The binder covers a surface of the Methylobacterium sugar O-methyltransferase where several helices and loops meet, mixing nonpolar patches with charged side chains. The binder is a helical miniprotein of 93 residues.

Target sequence: MCDELFGFGTGVSLDPGPQARLRSYVRSLAPAARLDASLWSDYAELYGESLADLAGDDPVRAARVEERLYATPLTHGFLQGHMVHESLTSNPAARLHVGRIILDRLVRLSEAVGAGRVQSREHGQTQFVLDGLDALFAAIEDRIGSDLTPPRQAGELFGVQLAKGTFSDRHFDGIYGALRAHRIARDFGIRSPALLEIGGGSGHLAYYARRMGCERFAIIDLPPVLVPQYILLATAFGADVVGFGHRSEPGIALVNAYAGGADRFADWDVVINIDSMPEMAPADAGRYLDRIRPGGLFLSINQESAVQNGDHRQNVVADLARDRGFRCHARMPAWLRTGWVEEVFQAP

Starting binder sequence: SEKLIRFYKRKNPHWQFIIYKLLRNLLSIILHAISYDFKTEDDLRKYLRENGADDISDEQISQLFRDAQTGRQDVLNSLSPEQIRKLYKILLG

Predicted structure:
């Protein structure tokens, strides 16, 4: 039963041009990148053979990493990354539970865009309707007005199998975030917004933003996290569209969080953060907010649990924004994530 | 997995960020499983005790159940990385 509804998406390898660009980037993470020696040693220890294969001269080994991306350590930080992937391959109960998360996300996306009637319960778990999921997805596409075909690079990612392909929670979260960023920009009179994502995760928001018409997108993220993002995005759009480092041309820029100084985000209309600023050092999260241009927009979708556990402290993004004089234009419960908050801020 | 916990314990802000996000993702899956599979807190407690979760206190179990109902992750204030990994193995493993 579960095996018919859920499955692992087929991974593919990069074309030679994009592959050469990725190899060059991975090689730049070594001593020539002048990273802290202990941080480089940690990269080698954690990501080991996967980074070595991508940096090396054997295209078959590099292709294997790319084709099985979510089975590799390169995805440790993702909801369905390496460790969860292992349990999904070996345990039908894990597939059922993660599958329920994915179906819940699909239903909530349909509710958010008005494609489905609200079925989320006031108390307890959402009741699923398992019939007609392809029709529901088509209705979502109609309401959004975009073709939401998933990226052809699935990398063995686990998801619900729809007619258009295999979809995970990453796809649905990306669709929602991309849609909201465009609609927020439009509400403020910006028809062709430049979008900047702080903490781009799997890269699906950038993918769907481009499918919805965004011509200028940037992700700022940690150096190794840019690797799976490139594999996803360059497979879809090619090396002429997707590149490492800041770009003046239209396309998708993947920016190393440690590269360069505290340049302002003067060219970016909407700055997006979903599910990473609570975890940052408060000073780092604050510096990102300080760089948003006066009048610039900030979309935040985050939890507010404010956890303190030993030395770890979670930020409350609303507090960081308030302390910096941001105007809050909207605050609401997040449609897709129970217990999360969506907020639209504008920098002073 | 054991490598990840070792990196977390190094208290390097870079690795604590990455590892803590992984732990939150595991906890999110744990809480979803709890919300679907257990009608009452007592059912959850009985199941966890029967499956070797003796080091997870009744207060932590109560908070797990409340978080599963509300979508919060307040239990993260008290759970260790090792406890989260154990819960994942017991419920999803």
């Amino acid at each position: 039963m579960c095996d018919e509804l859920f499955g692992f998406g087929t991974g593919v390898s990069l074309d030679p041009g994009p592959q050469a660009r990725l190899r060059s980037y991975v090689r730049s993470l070594a001593p020539a990148a002048r990273l802290d020696a202990s941080l480089w040693s940690d990269y080698a220890e954690l990501y080991g053979e996967s980074l070595a294969d991508l940096a090396g001269d054997d295209p078959v080994r590099a292709a294997r990493v790319e084709e099985r991306l979510y089975a590799t350590p390169l995805t440790h930080g993702f909801l369905q990354g390496h460790m969860v992937h292992e349990s999904l391959t070996s345990n039908p109960a894990a597939r059922l539970h993660v599958g329920r998360i994915i179906l819940d996300r699909l239903v909530r996306l349909s509710e958010a865009v008005g494609a489905g009637r609200v079925q989320s319960r006031e108390h307890g778990q959402t009741q699923f309707v398992l019939d007609g999921l392809d029709a529901l997805f088509a209705a979502i596409e109609d309401r959004i007005g975009s073709d939401l075909t998933p990226p052809r690079q699935a990398g063995e990612l686990f998801g619900v199998q729809l007619a258009k392909g295999t979809f995970s929670d990453r796809h649905f979260d990306g669709i929602y975030g991309a849609l909201r960023a465009h609609r927020i920009a439009r509400d403020f009179g910006i028809r062709s917004p430049a979008l900047l994502e702080i903490g781009g995760g799997s890269g699906h928001l950038a993918y769907y933003a481009r499918r919805m018409g965004c011509e200028r997108f940037a992700i700022i993220d940690l150096p190794p996290v840019l690797v799976p993002q490139y594999i996803l995005l360059a497979t879809a759009f090619g090396a002429d569209v997707v590149g490492f480092g800041h770009r003046s041309e239209p396309g998708i820029a993947l920016v190393n969080a440690y590269a360069g100084g505290a340049d302002r985000f003067a060219d970016w209309d909407v700055v997006i953060n979903i599910d990473s600023m609570p975890e940052m050092a408060p000073a780092d999260a604050g510096r990102y907010l300080d760089r948003i241009r006066p009048g610039g927009l900030f979309l935040s979708i985050n939890q507010e649990s404010a956890v303190q556990n030993g030395d770890h402290r979670q930020n409350v993004v609303a507090d960081l924004a308030r302390d910096r004089g941001f105007r809050c234009h909207a605050r609401m419960p997040a449609w897709l994530r129970t217990g999360w908050v969506e907020e639209v801020f504008q920098a002073p | 997995s054991e490598k990840l916990i070792r990196f977390y314990k190094r208290k390097n802000p870079h690795w604590q960020f990455i590892i803590y996000k992984l732990l939150r993702n595991l906890l999110s899956i744990i809480l979803h499983a709890i919300s679907y599979d257990f009608k009452t807190e007592d059912d959850l407690r009985k199941y966890l005790r029967e499956n070797g979760a003796d080091d997870i206190s009744d207060e932590q179990i109560s908070q797990l159940f409340r978080d599963a109902q509300t979508g919060r992750q307040d239990v993260l204030n008290s759970l260790s990385p090792e406890q989260i990994r154990k819960l994942y193995k017991i419920l999803l493993g």

Every structure here is predicted, and every verdict on binding is computed from those structures rather than measured. Each variant is made from the running best, which at first is the starting binder. Mutations always refer to the binder.

## Variant 1: D74N

Problem: D74, in helix 5, only grazes target S305. What does removing its charge with D74N do?

Solution: The mutation is predicted to be tolerated, and the running best stays as it is. N74 brushes target S305 and V307, probably too lightly for the charge to matter.

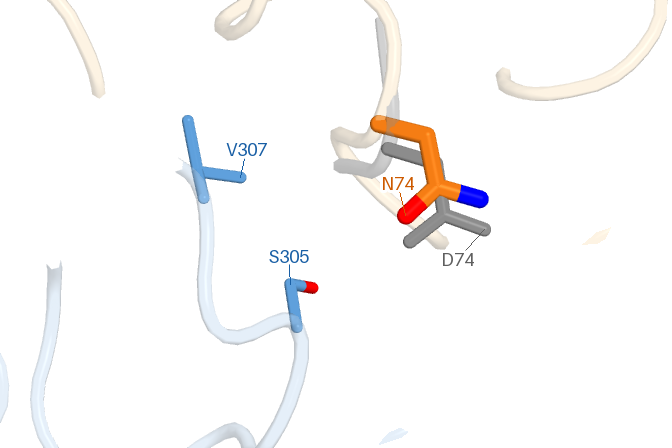
D74N near target S305 and V307, with the old side chain gray, the new one orange and target residues blue. Here and below, any dashes link polar atoms that lie close in one sampled model; a bond that most other predictions lack is treated as absent in the text.

## Variant 2: Y20R

Problem: Y20, in helix 2, lies against target E279, H312 and Q314. How does Y20R fare?

Solution: Predicted affinity rises, and Y20R is carried forward. R20 forms a salt bridge with target E279 and hydrogen-bonds to its backbone. It also rests against target H312 and N309, making a backbone hydrogen bond to the latter as binder L76 and L79 lose theirs. Pairing a positive side chain with the acidic E279 likely explains the gain.

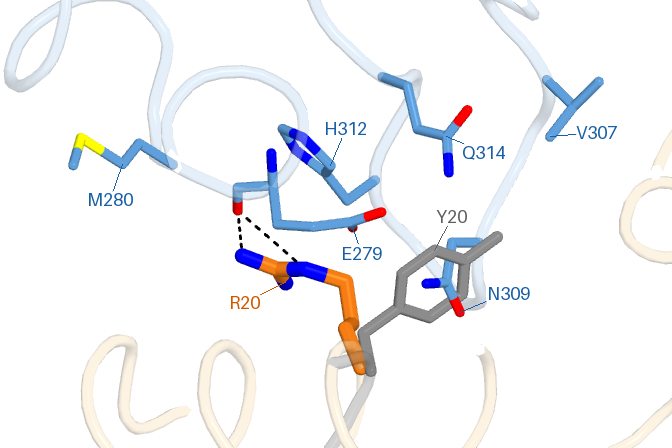
Y20R with target E279, N309, H312 and Q314.

## Variant 3: R24F

Problem: R24, in helix 2, forms salt bridges with target D275 and E279. What follows from R24F?

Solution: Predicted affinity holds about level, and the running best keeps R24. F24 gives up both bridges and leans on target Q303 and W340, so the new packing may offset the lost charge pairs.

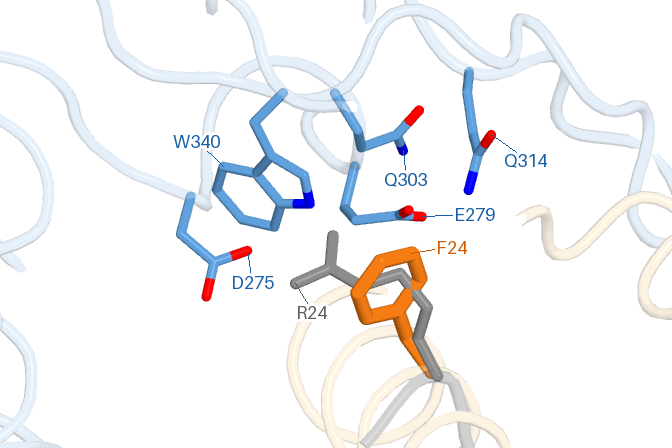
R24F with target D275, E279, Q303 and W340.

## Variant 4: I18P and Y88L

Problem: I18, in helix 2, touches target H76 and L222. Y88, in helix 6, contacts target V84 and hydrogen-bonds to S87. What do I18P and Y88L do together?

Solution: The pair is predicted to be damaging and is dropped. P18 retains only target L222, while L88 just skims target M83. Proline lacks a backbone amide hydrogen and may disturb helix 2, and leucine cannot replace the tyrosine's hydrogen bond. Either mutation, or both, could be responsible.

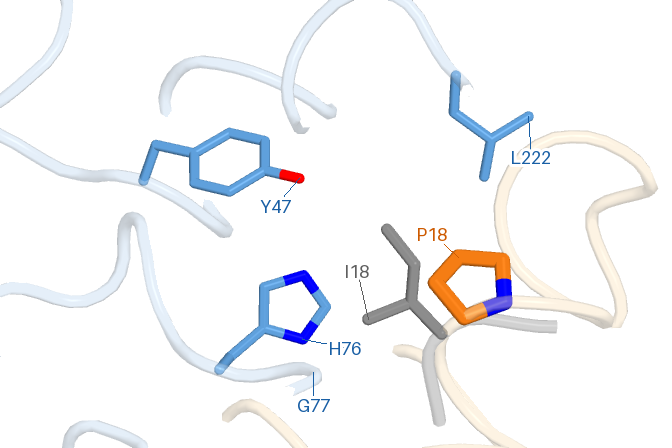
I18P with target Y47, H76, G77 and L222.

## Variant 5: N77D

Problem: N77, in helix 5, sits against target V307 and hydrogen-bonds to the backbone of Q308. Does N77D change the prediction?

Solution: The variant performs about the same in silico and is not retained. D77 has only faint contact with those two residues, which suggests that the hydrogen bond contributes little.

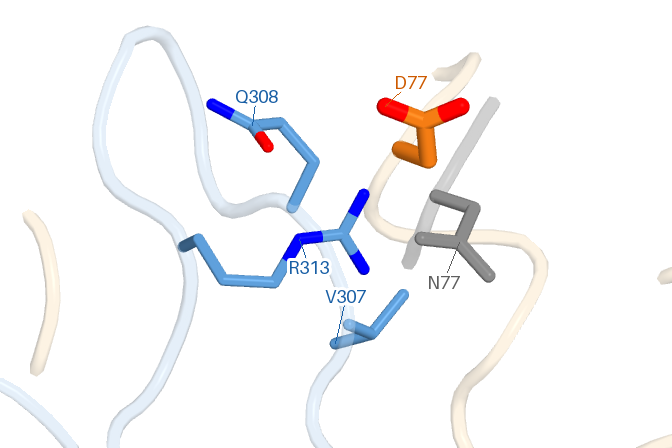
N77D with target V307, Q308 and R313.

## Variant 6: Y36E

Problem: Y36, in helix 2, rests on target R100 and Q125. What happens when Y36E replaces the ring with an acid?

Solution: There is little change in predicted affinity, so Y36 stays. E36 meets target H97 and forms a salt bridge with R100, plausibly a fair exchange for the ring's packing.

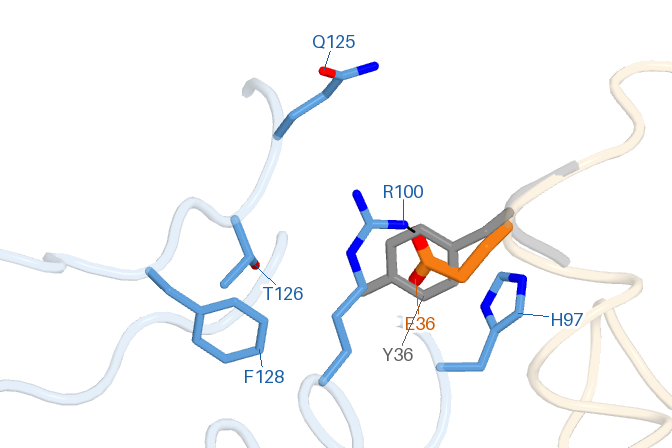
Y36E with target H97, R100 and Q125.

## Variant 7: H32M

Problem: H32, in helix 2, contacts target H97, R100 and I101 and hydrogen-bonds to the H97 backbone. How does H32M compare?

Solution: Methionine is predicted to be tolerated but is not carried forward. It loses target H97 while still touching R100 and I101, so nonpolar contact may be enough here.

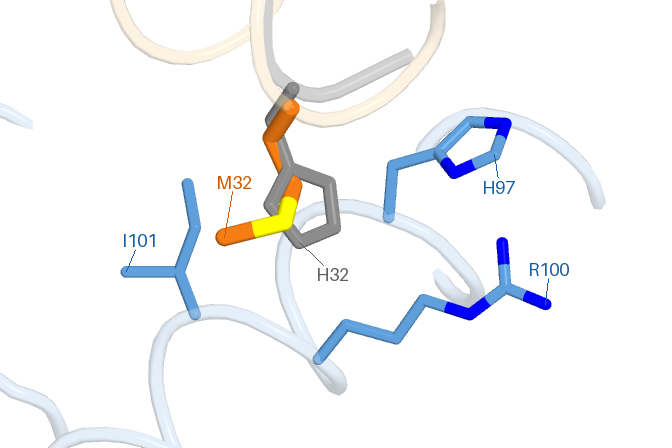
H32M with target H97, R100 and I101.

## Variant 8: G93Y

Problem: G93, at the binder's C-terminus, makes only glancing contact with target S90 and N91. What does G93Y do?

Solution: Predicted affinity is essentially unchanged, and G93 remains. Y93 lies on target S87 and forms hydrogen bonds with E86, N91 and the M83 backbone. These added contacts bring no clear benefit, perhaps because a chain end is mobile.

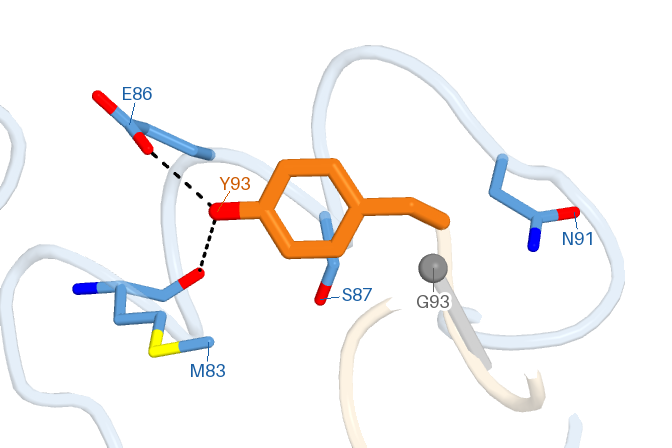
G93Y with target M83, E86, S87 and N91.

## Variant 9: H14F and H32M

Problem: In helix 2, H14 hydrogen-bonds to target Y258, and H32 touches target H97, R100 and I101. How does H14F combined with H32M fare?

Solution: The variant roughly matches the running best in silico, and neither mutation is kept. F14 nestles among target Y43, Y47, L222 and P224, while M32 again meets target R100 and I101. Since H32M alone is neutral, H14F is probably near neutral too, with aromatic packing replacing a polar contact.

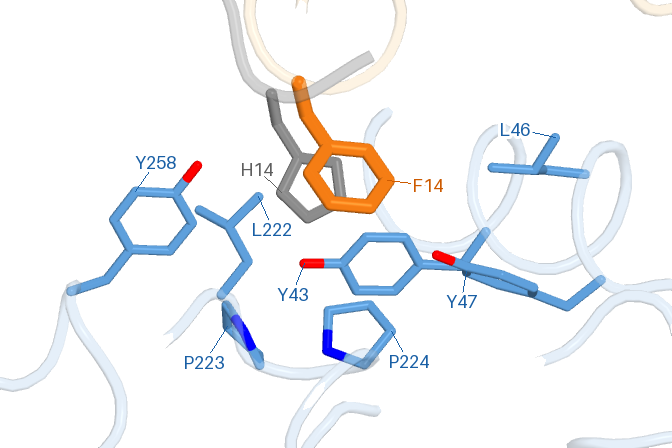
H14F with target Y43, Y47, L222, P224 and Y258.

## Variant 10: I29L and A33V

Problem: In helix 2, I29 fits against target L79, V84 and V98, and A33 against target H97. What is the effect of I29L with A33V?

Solution: The pair is predicted to be tolerated, leaving the running best unchanged. L29 reaches target L79 and V84 but not V98, and V33 still meets target H97. These conservative swaps likely preserve most of the nonpolar fit.

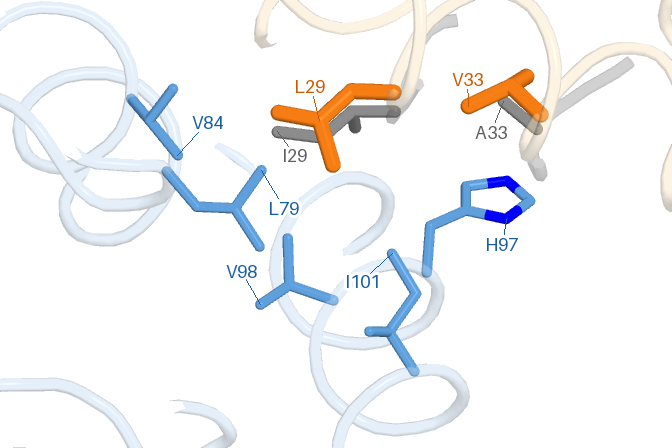
I29L and A33V with target L79, V84, H97 and V98.

## Variant 11: F7L and W15I

Problem: F7, in helix 1, touches target D42, E45 and L46. W15, in helix 2, spans target L39, D42, Y43, L46 and Y47, hydrogen-bonding to D42. What do F7L and W15I do together?

Solution: This variant outperforms the running best in silico and replaces it. L7 keeps the same partners, while I15 covers target D42, Y43 and L46. Binder H14 gains a hydrogen bond to target Y43, and binder I18 reaches target L46. Smaller side chains may let their neighbors settle closer, though neither mutation can be credited alone.

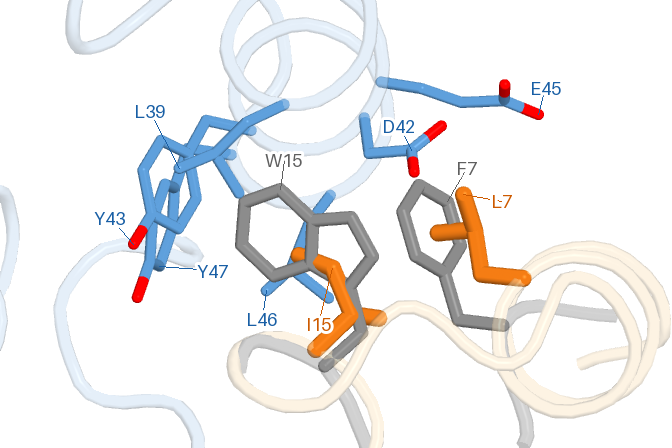
F7L and W15I with target D42, Y43, E45 and L46.

## Variant 12: R6E

Problem: R6, in helix 1, forms a salt bridge with target E45. What comes of reversing its charge with R6E?

Solution: Predicted affinity hardly moves, and R6 is retained. E6 has no lasting contact with the target. The bridge may be exposed to water, where charge pairs often contribute little.

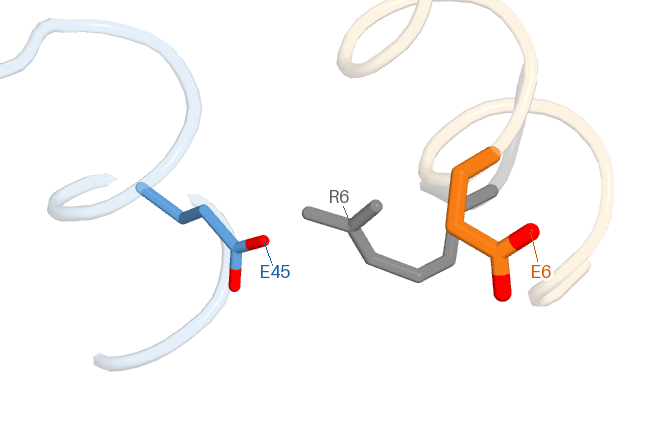
R6E with target E45.

## Variant 13: H14N

Problem: H14, in helix 2, now contacts target L39, Y43, L222 and Y258, hydrogen-bonding to both tyrosines. How does H14N compare?

Solution: Asparagine is predicted to be tolerated, though the running best keeps histidine. N14 preserves the contact with target L222 and the hydrogen bond to Y258. Together with the phenylalanine variant, this suggests a permissive position.

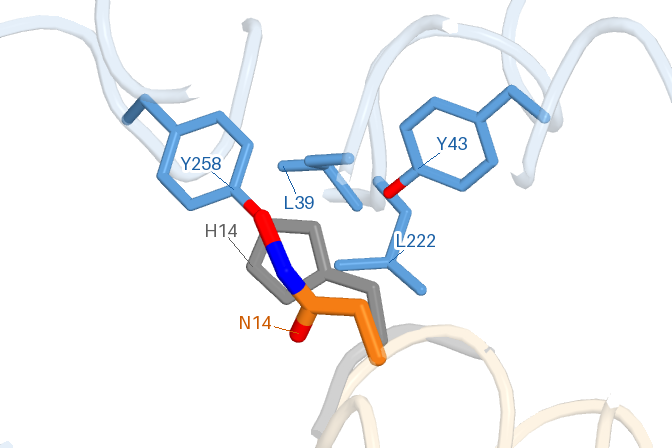
H14N with target L39, Y43, L222 and Y258.

## Variant 14: L91F

Problem: L91, in helix 6, makes no consistent contact with the target. What does L91F do?

Solution: The mutation is predicted to be advantageous and joins the running best. F91 hydrogen-bonds through its backbone to target H97. Elsewhere, binder S28, I29 and Y36 gain contacts with target R337, I101 and F128 respectively, while some other contacts disappear. A backbone bond does not explain a preference for phenylalanine, but the ring may shift how the binder's helices sit.

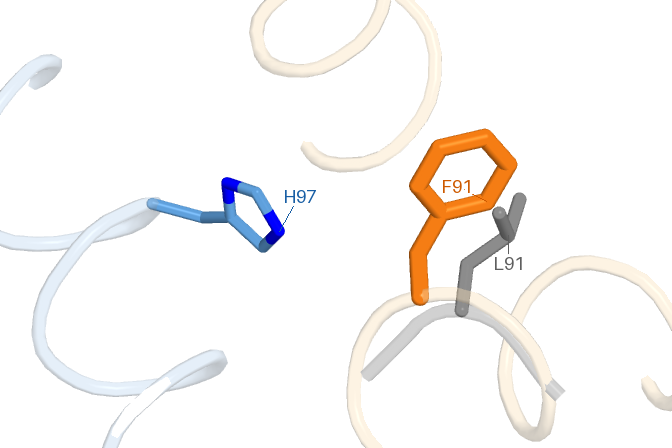
L91F with target H97.

## What the target wants

The overall best design carries F7L, W15I, Y20R and L91F, and it far outperforms the starting binder in silico, with a confidently predicted interface.

Final binder sequence: SEKLIRLYKRKNPHIQFIIRKLLRNLLSIILHAISYDFKTEDDLRKYLRENGADDISDEQISQLFRDAQTGRQDVLNSLSPEQIRKLYKIFLG

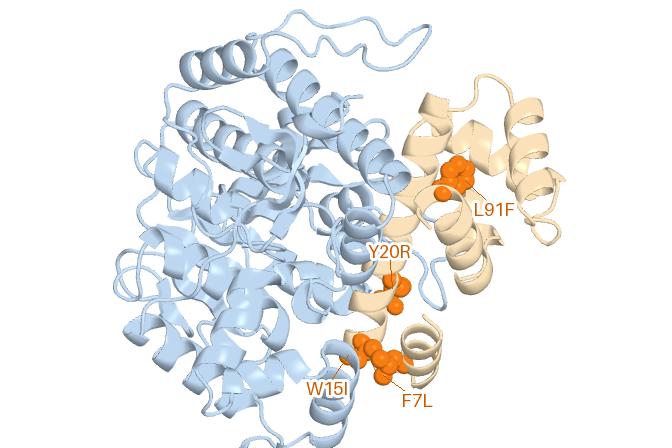
The final complex, with the target pale blue, the binder pale orange and side chains that differ from the start as orange spheres.

In the models, binder helix 2 carries most of the interface. The predictions favor arginine over tyrosine at position 20, where it joins binder K21 and R24 in facing the target's acidic D275 and E279. Position 24 also accepts phenylalanine. Nonpolar binder side chains flank this charged center: F17 and I18 cover target L222, and I29 fits against target L79, V84, V98 and I101.

Beside target D42 and L46, the predictions favor leucine at binder position 7 with isoleucine at 15 over the two aromatic residues. They also favor phenylalanine at 91, possibly through an indirect effect. Binder positions 6, 14, 29, 32, 33, 36, 74, 77 and 93 accept the mutations tried without clear gain, so extra contacts alone need not raise predicted affinity. The combination to avoid is proline at 18 with leucine at 88: the predictions favor keeping isoleucine within helix 2 and a tyrosine that can hydrogen-bond to target S87.